A tryptophan on a helix, with two arginines and a phenylalanine for neighbours, marked the binding site on a TNase-like domain-containing protein from Desulfurobacterium. The binder was a nanobody, numbered here sequentially rather than by an antibody scheme. All structures and effects on binding were computed, not measured.

Target sequence: MEGKIKTVRTIFKNGVFEPMENINLPEGSEAVVVFLEVPIFEKKPSWWDEVSGDENWKRALNRLVERIKEIVIPEELKLIDREGEREVIIILEGDETAFLRTLMEAGYHIYKTTGIFFPIQVISRKRLKRWQEFDREISRLIRDGISLL

Starting nanobody: DVQLVESGGGLVQAGGSLRLSCAASGFTFFAYDEYWGRQAPGKGREWVSGIRSFGDRKAYASSVKGRFTISRDNAKNTLYLQMNNLKPEDTALYYCVKSFWWIPNPELFNEELNYWGQGTQVTVSS

Structure prediction before any mutation:
């Protein structure tokens, strides 16, 4: 009836702990895996304290911002509040057509991994100027938005 | 290949109801705002209703507000339009529309890079 605690080195990959040495256990044997959870220190973006939200939401937003910057160099990148719905607006100097699909779908990729969806608008400065001729609210939303650069 | 296939049109008496569906394929449906547009005989295309990609924010043309309800089912890649209290002036070819933008102005809606389906005919008799 004497039980022994035995330790085996493992490697974590593909969502499982694989033993690095041969072990002889009956099928269906149970074990407890103990591992150290170490906090990841990361540099907070400049906008962190200006943006309201829980930390998981803000971390997801930062991942989206970093993904966007991997795709384009935006002229402006802002978090705007449209009637209580927050969204990310990406303003580009040049024509946005080549980037529309990739940037619009960047939010979906973040959603798949975090469960948090950010609506995205991608617009060239030229197109935005035309829209501003017809909608003064968009100018206010952008002015009052929080820069994510 | 972006495809937007509308269905559910038909002939209905004034005061009646109809439900339109749009099956979407060839793109990540969840990521895009969606719209219904229509074109009455001899008229230009007209914005009818829009719904944000997450399905909680909706907009309606003044002529249909209170009578029409837009909805989407992202799991089924399907857009819907419930039309109640139909009037003869609602007679039109109804289109499902995919957009890259949440467009705040109906005049801009027709100028932008939007994808339109083939349409489904709605005819409302007196």
């Amino acid at each position: 009836m004497e039980g022994k605690i035995k330790t085996v080195r493992t490697i974590f990959k593909n969502g499982v702990f694989e033993p690095m040495e041969n072990i002889n256990l009956p099928e269906g044997s149970e074990a407890v895996v103990v591992f150290l959870e170490v906090p990841i220190f990361e540099k907070k973006p400049s906008w962190w304290d200006e943006v309201s939200g829980d930390e998981n939401w803000k971390r997801a937003l930062n991942r989206l911002v970093e993904r966007i910057k991997e795709i384009v160099i935006p002229e402006e990148l802002k978090l705007i509040d449209r009637e209580g719905e927050r969204e990310v607006i990406i303003i580009l100097e040049g024509d946005e057509t080549a980037f529309l699909r990739t940037l619009m779908e960047a939010g979906y990729h973040i959603y798949k991994t975090t469960g948090i969806f950010f609506p995205i608008q991608v617009i060239s400065r030229k197109r935005l100027k035309r829209w501003q001729e017809f909608d003064r609210e968009i100018s206010r939303l952008i002015r009052d938005g929080i820069s994510l650069l | 290949d972006v495809q937007l296939v509308e269905s559910g049109g038909g002939l209905v008496q004034a005061g009646g109801s109809l439900r339109l569906s749009c099956a979407a394929s060839g793109f990540t449906f969840f990521a895009y705002d969606e719209y219904w547009g229509r074109q009455a005989p001899g008229k230009g295309r007209e914005w009818v209703s829009g719904i944000r990609s997450f399905g909680d924010r909706k907009a309606y043309a003044s002529s249909v507000k209170g009578r029409f309800t837009i909805s989407r089912d992202n799991a089924k890649n399907t857009l819907y339009l419930q039309m109640n209290n139909l009037k003869p002036e609602d007679t039109a070819l109804y289109y499902c529309v995919k957009s890259f933008w949440w467009i705040p102005n109906p005049e801009l809606f027709n100028e932008e890079l939007n994808y339109w389906g083939q349409g489904t005919q709605v005819t409302v008799s007196s």

That tryptophan, target Trp131, met Trp101, Ile103, Leu108 and Glu112 of the binder's CDR3. CDR1 lay against the target helix bearing Met104, Glu105 and Tyr108, while CDR2 reached target Phe117 and the acidic Glu85 and Glu87. Each trial altered the best design so far, called the parent.

## Trial 1: Leu113Asn

The CDR3 substitution Leu113Asn was expected to hurt binding greatly. The leucine had only grazed target Thr97, yet with asparagine the nanobody could not be placed reliably. So slight a contact did not explain the loss; perhaps the leucine supported the loop's own shape.

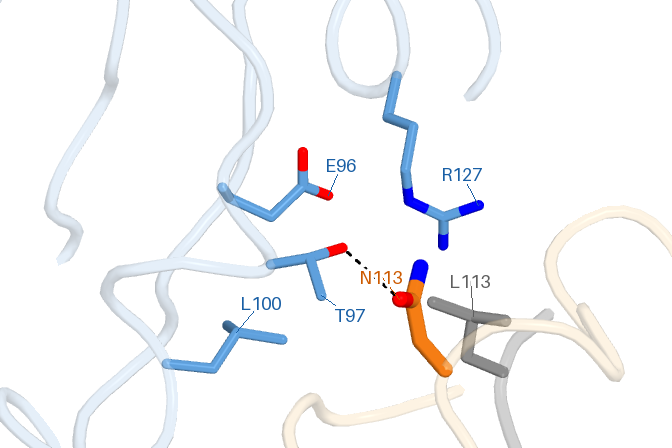
Binder Leu113Asn, with the old side chain in gray, the new in orange, and target Glu96, Thr97, Leu100 and Arg127 in blue. These views use one predicted model apiece and draw its polar contacts as dashes; the description keeps to bonds found in a majority of the models.

## Trial 2: Thr28Ile and Phe54Arg

Together, Thr28Ile in CDR1 and Phe54Arg in CDR2 were expected to hurt. Isoleucine stayed against target Tyr108 and replaced a hydrogen bond to target Glu105 with packing. Arginine kept the contact with target Phe117, lost Tyr111, and formed a salt bridge to Glu85 while binder Arg57 lost its own. Aromatic packing may thus have been surrendered for no net gain in charge pairing.

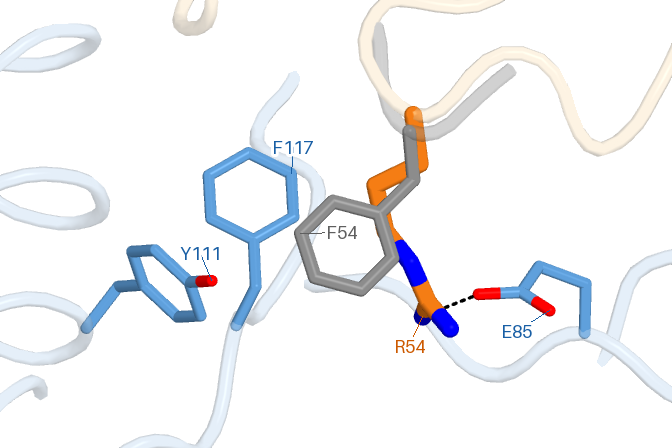
Binder Phe54Arg beside target Glu85, Tyr111 and Phe117.

## Trial 3: Thr28Ala, Arg57His and Asn105Thr

One substitution in each CDR, Thr28Ala, Arg57His and Asn105Thr, made a combination expected to hurt severely. In the parent, Thr28 hydrogen-bonded to target Glu105, Arg57 engaged target Glu85 and the Glu83 backbone, and Asn105 brushed target Phe134. No dependable complex emerged. Histidine, shorter and mostly neutral, plausibly suited the acidic patch poorly, but its effect was not isolated.

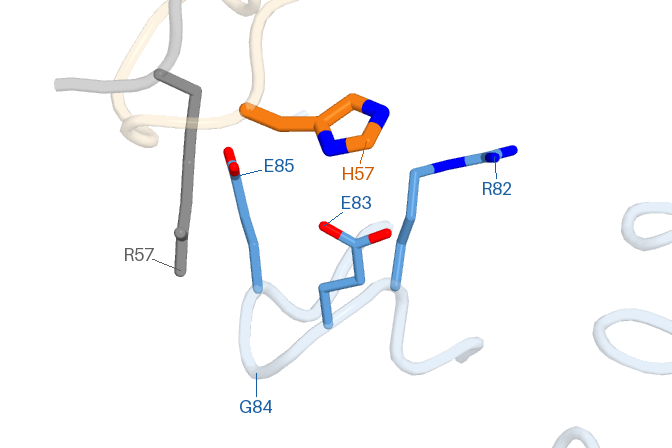
Binder Arg57His with the target stretch from Arg82 to Glu85.

## Trial 4: Pro104Ser

Pro104Ser in CDR3 was expected to hurt. Neither residue touched the target consistently, so the contacts offered no explanation. Proline restricts the backbone, and serine may have loosened the loop.

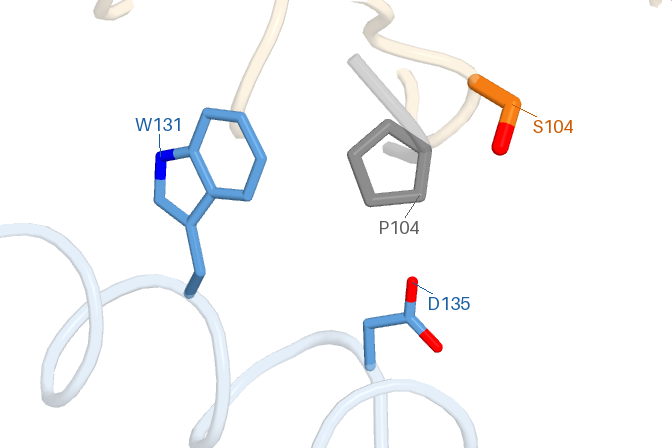
Binder Pro104Ser with target Trp131 and Asp135.

## Trial 5: Ile103Phe, Pro104Ser and Leu113Asn

Combining Ile103Phe, Pro104Ser and Leu113Asn in CDR3 was expected to hurt badly. Of the original residues, only Ile103 had rested firmly on the target, at Trp131, and the variant's placement was uncertain. Since the other two substitutions had each been unfavorable alone, little could be learned about the phenylalanine.

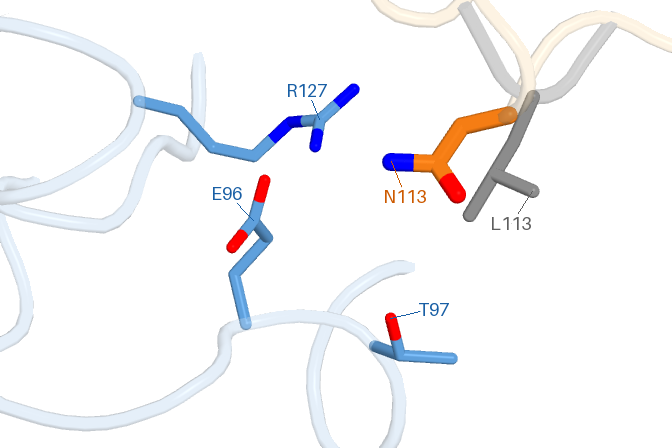
Binder Leu113Asn with target Glu96, Thr97 and Arg127.

## Trial 6: Arg52Tyr, Phe54Trp and Glu112His

Arg52Tyr and Phe54Trp in CDR2, joined by Glu112His in CDR3, were expected to do great harm. Binder Arg52 had paired with target Glu87, despite the like charge of target Arg82 nearby, and Phe54 had lain on target Tyr111 and Phe117. Binder Glu112 had paired with target Arg127 and hydrogen-bonded to Trp131. No trustworthy arrangement remained, possibly because complementary charges were removed from both loops, though the bulkier tryptophan could also have contributed.

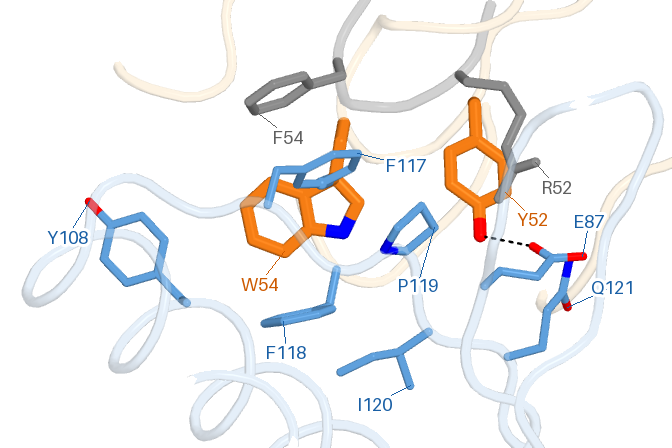
Binder Arg52Tyr and Phe54Trp among target Glu87, Tyr108, Phe117 and Pro119.

## Trial 7: Ala31Ile, Phe100Tyr and Trp101Tyr

Ala31Ile in CDR1 with Phe100Tyr and Trp101Tyr in CDR3 was expected to make little difference, and the parent was kept. Isoleucine settled against target Met104, Glu105 and Tyr108, which alanine had scarcely reached. Binder Tyr100 kept target Leu100 and added Arg101. Binder Tyr101 exchanged tryptophan's hydrogen bond to the target Val122 backbone for bonds to Glu96 and Arg127. Gains and losses may have cancelled, or all may have been small.

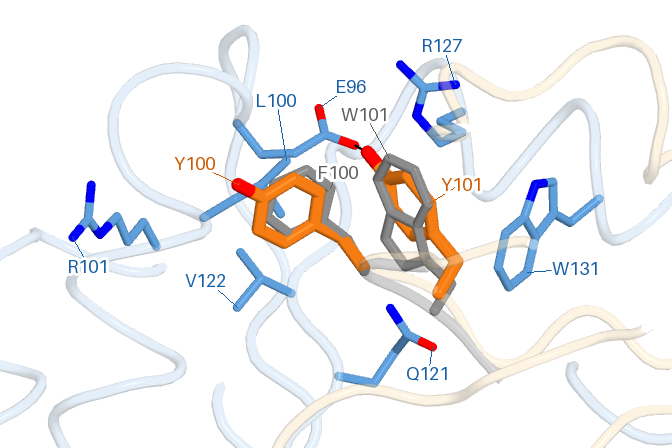
Binder Trp101Tyr and Phe100Tyr with target Glu96, Leu100, Arg101, Arg127 and Trp131.

## Trial 8: Tyr32Asn, Arg57Lys and Leu108His

Spread across the three CDRs, Tyr32Asn, Arg57Lys and Leu108His were expected to hurt greatly. Binder Tyr32 had covered target Met104, Arg57 had bridged to target Glu85, and Leu108 had leaned on target Trp131 and Phe134. The variant found no well-defined position. Setting polar groups against these hydrophobic surfaces was a plausible cause, inseparable here from the lysine's effect.

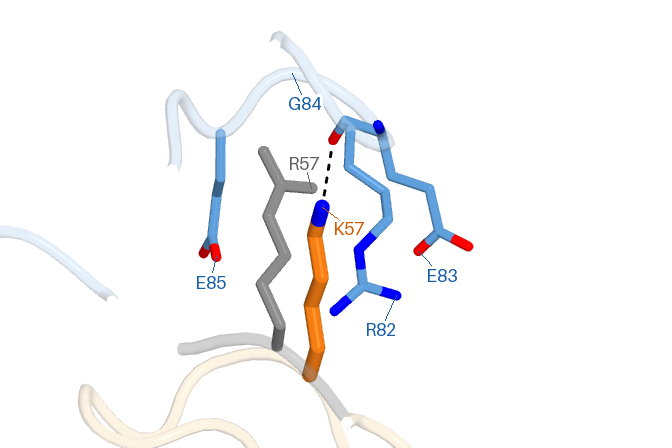
Binder Arg57Lys beside target Arg82, Glu83 and Glu85.

## Trial 9: Phe30Met and Phe100Tyr

Phe30Met in CDR1 and Phe100Tyr in CDR3 were expected to help, and both passed into a new parent. Methionine retained target Tyr108 and Tyr111 but gave up Phe117, while tyrosine sat on target Leu100 as phenylalanine had. The contacts did not account for the gain. A flexible methionine might have fitted the target's rings more comfortably, but neither substitution was tested alone.

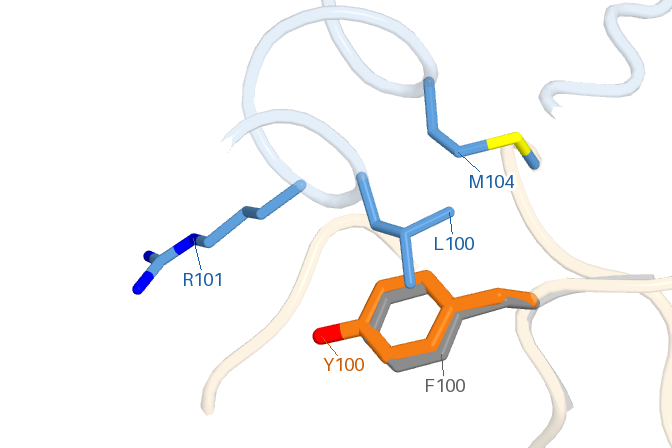
Binder Phe100Tyr with target Leu100, Arg101 and Met104.

## Trial 10: Leu113Asn

On the new parent, Leu113Asn was expected to hurt severely. Neither side chain held a lasting target contact, but neighbouring binder Glu112 lost its hydrogen bond to target Trp131. This suggested an indirect effect, passed along CDR3.

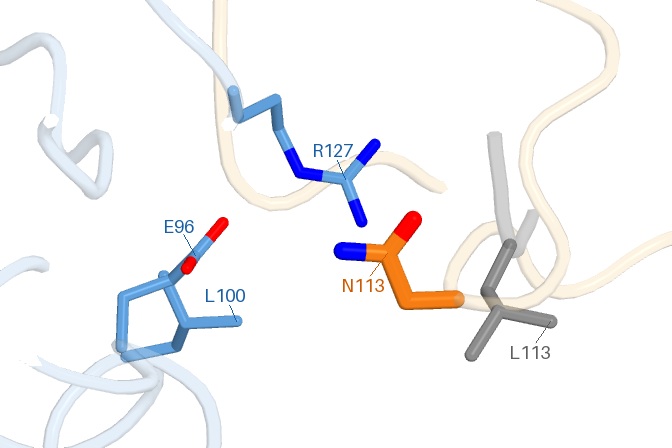
Binder Leu113Asn with target Glu96, Leu100 and Arg127.

## Trial 11: Thr28Ile

Made alone, Thr28Ile was expected to help, and it was carried forward. Threonine's hydrogen bond to target Glu105 gave way to packing against both Glu105 and Tyr108, a surface that apparently suited the larger nonpolar group. In CDR3, binder Pro104 gained contact with target Trp131 and Asp135, and binder Asn105 with target Phe134. The result pointed to Phe54Arg as the liability in trial 2, although the parents differed.

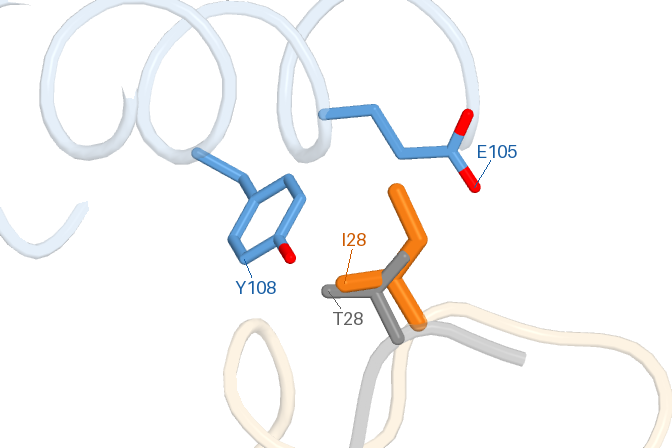
Binder Thr28Ile beside target Glu105 and Tyr108.

## Trial 12: Ile28Pro, Tyr32Phe and Tyr100Leu

Ile28Pro and Tyr32Phe in CDR1, with Tyr100Leu in CDR3, were expected to hurt badly. The parent's residues had lined a helical face of the target, touching Glu105 and Tyr108, Met104, and Leu100 respectively. The variant could not be positioned with confidence. Proline may have distorted CDR1, or the lost hydroxyl at position 32 or ring at position 100 may have mattered.

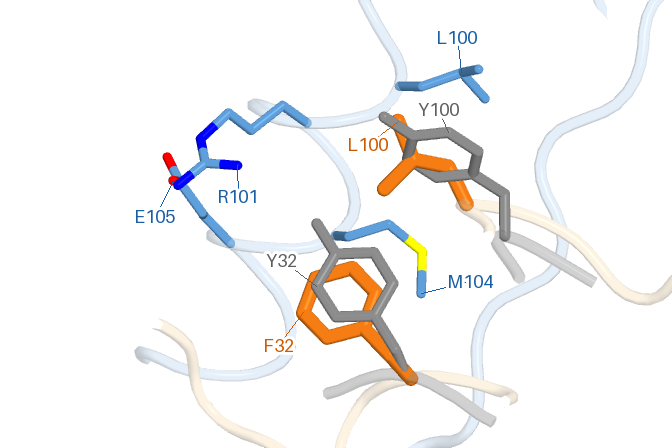
Binder Tyr100Leu and Tyr32Phe with target Leu100, Arg101, Met104 and Glu105.

## Trial 13: Leu113Asn

With Ile28 in place, Leu113Asn was again expected to do great harm. Leucine's faint contacts with target Thr97 and Leu100 vanished, and binder Pro104 left target Trp131 and Asp135. A new salt bridge from binder Glu112 to target Arg130 did not compensate. These shifts elsewhere in CDR3 fitted a structural role for the leucine.

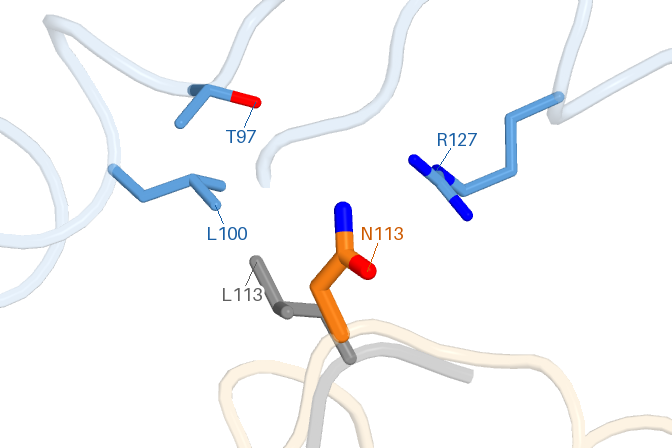
Binder Leu113Asn with target Thr97, Leu100 and Arg127.

## Trial 14: Phe54Ile, Arg57Lys and Glu112Ile

The CDR2 substitutions Phe54Ile and Arg57Lys, plus Glu112Ile in CDR3, were expected to hurt greatly. Binder Ile54 still met target Tyr111 and Phe117, and lysine moved the salt bridge at position 57 from target Glu83, its partner in this parent, to Glu85. Binder Ile112, however, lost glutamate's bonds to target Arg127 and Trp131, and binder Trp101 and Pro104 also parted from Trp131. The missing carboxylate was therefore the likeliest cause, though unproven.

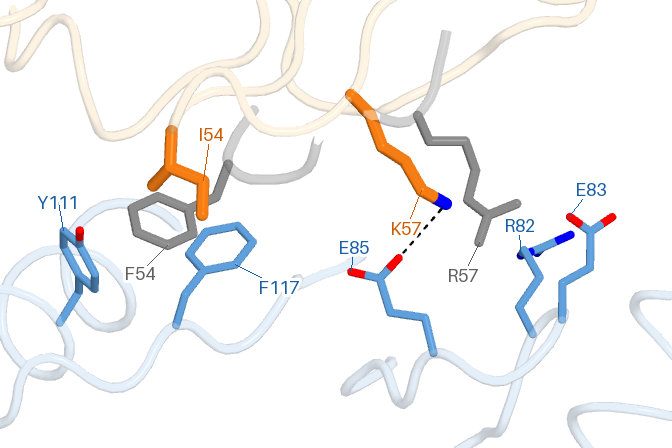
Binder Arg57Lys and Phe54Ile with target Glu83, Glu85, Tyr111 and Phe117.

## Trial 15: Ala31Ile, Asp56Thr and Ile103Phe

Ala31Ile, Asp56Thr and Ile103Phe, one per CDR, were expected to help, and the variant became the parent. Isoleucine turned alanine's glancing contacts into packing across target Met104, Glu105, Tyr108 and Phe117. Threonine hydrogen-bonded to target Glu85, which may have repelled the unengaged aspartate. Phenylalanine reached target Trp131, no longer held by binder Ile103 in the preceding parent, while binder Glu112 ceased to pack there. Each substitution added contact, so the credit stayed with the group.

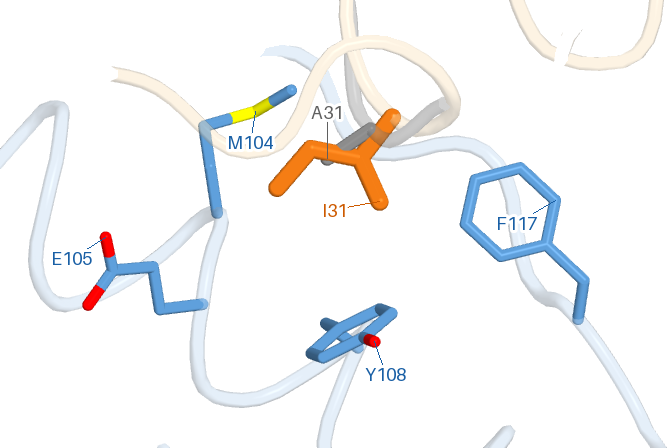
Binder Ala31Ile among target Met104, Glu105, Tyr108 and Phe117.

## Trial 16: Trp101Tyr

By itself, Trp101Tyr in CDR3 was expected to be about neutral, and it was not retained. Tyrosine gave up target Leu100 and the Val122 backbone bond, stayed against Arg127 and Trp131, and hydrogen-bonded to Glu96 and Arg127. Binder Tyr100 also gained a backbone hydrogen bond with target Gln121. The new polar contacts seemed to offset the smaller ring.

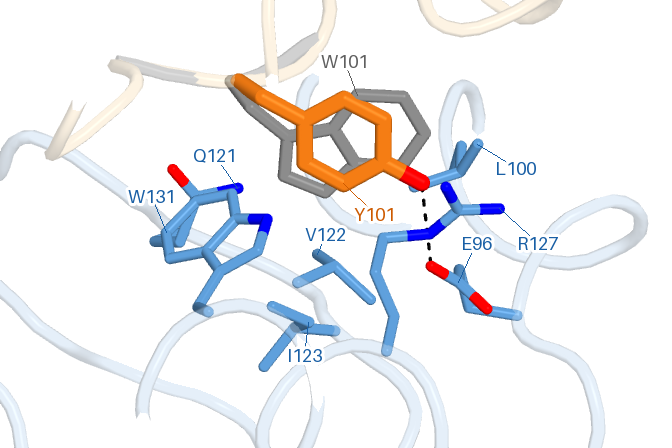
Binder Trp101Tyr with target Glu96, Leu100, Val122, Arg127 and Trp131.

## The resulting design

The best design came from trial 15 and was predicted to bind far better than the start, with a confidently modelled interface. It carried Thr28Ile, Phe30Met, Ala31Ile, Asp56Thr, Phe100Tyr and Ile103Phe.

Final nanobody: DVQLVESGGGLVQAGGSLRLSCAASGFIFMIYDEYWGRQAPGKGREWVSGIRSFGTRKAYASSVKGRFTISRDNAKNTLYLQMNNLKPEDTALYYCVKSYWWFPNPELFNEELNYWGQGTQVTVSS

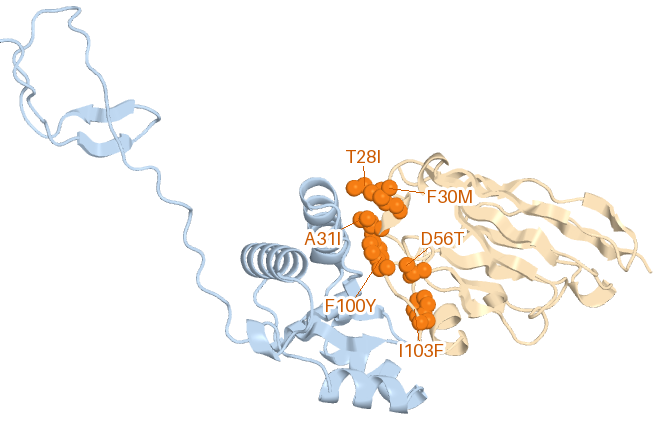
The final complex, with the target in pale blue, the binder in pale orange, and side chains that differ from the start as orange spheres.

The predictions favored nonpolar CDR1 side chains, Ile28, Met30 and Ile31, around target Tyr108, with binder Tyr32 and Tyr100 covering target Met104 and Leu100. Around target Trp131 they favored a hydrophobic CDR3 cluster of Phe103, Pro104, Leu108 and either tryptophan or tyrosine at position 101. Among the retained substitutions, only Thr28Ile showed its benefit alone.

The preferred designs also matched the target's charges, setting binder Arg52, Thr56 and Arg57 against target Glu87, Glu85 and Glu83, and binder Glu111 and Glu112 against target Arg130 and Arg127. Combined trials argued against removing the charges at binder positions 52, 57 and 112, or putting polar residues at 32, 54 and 108. The clearest substitutions to avoid were Pro104Ser and especially Leu113Asn, both predicted to weaken binding even when the original residue made little or no contact with the target.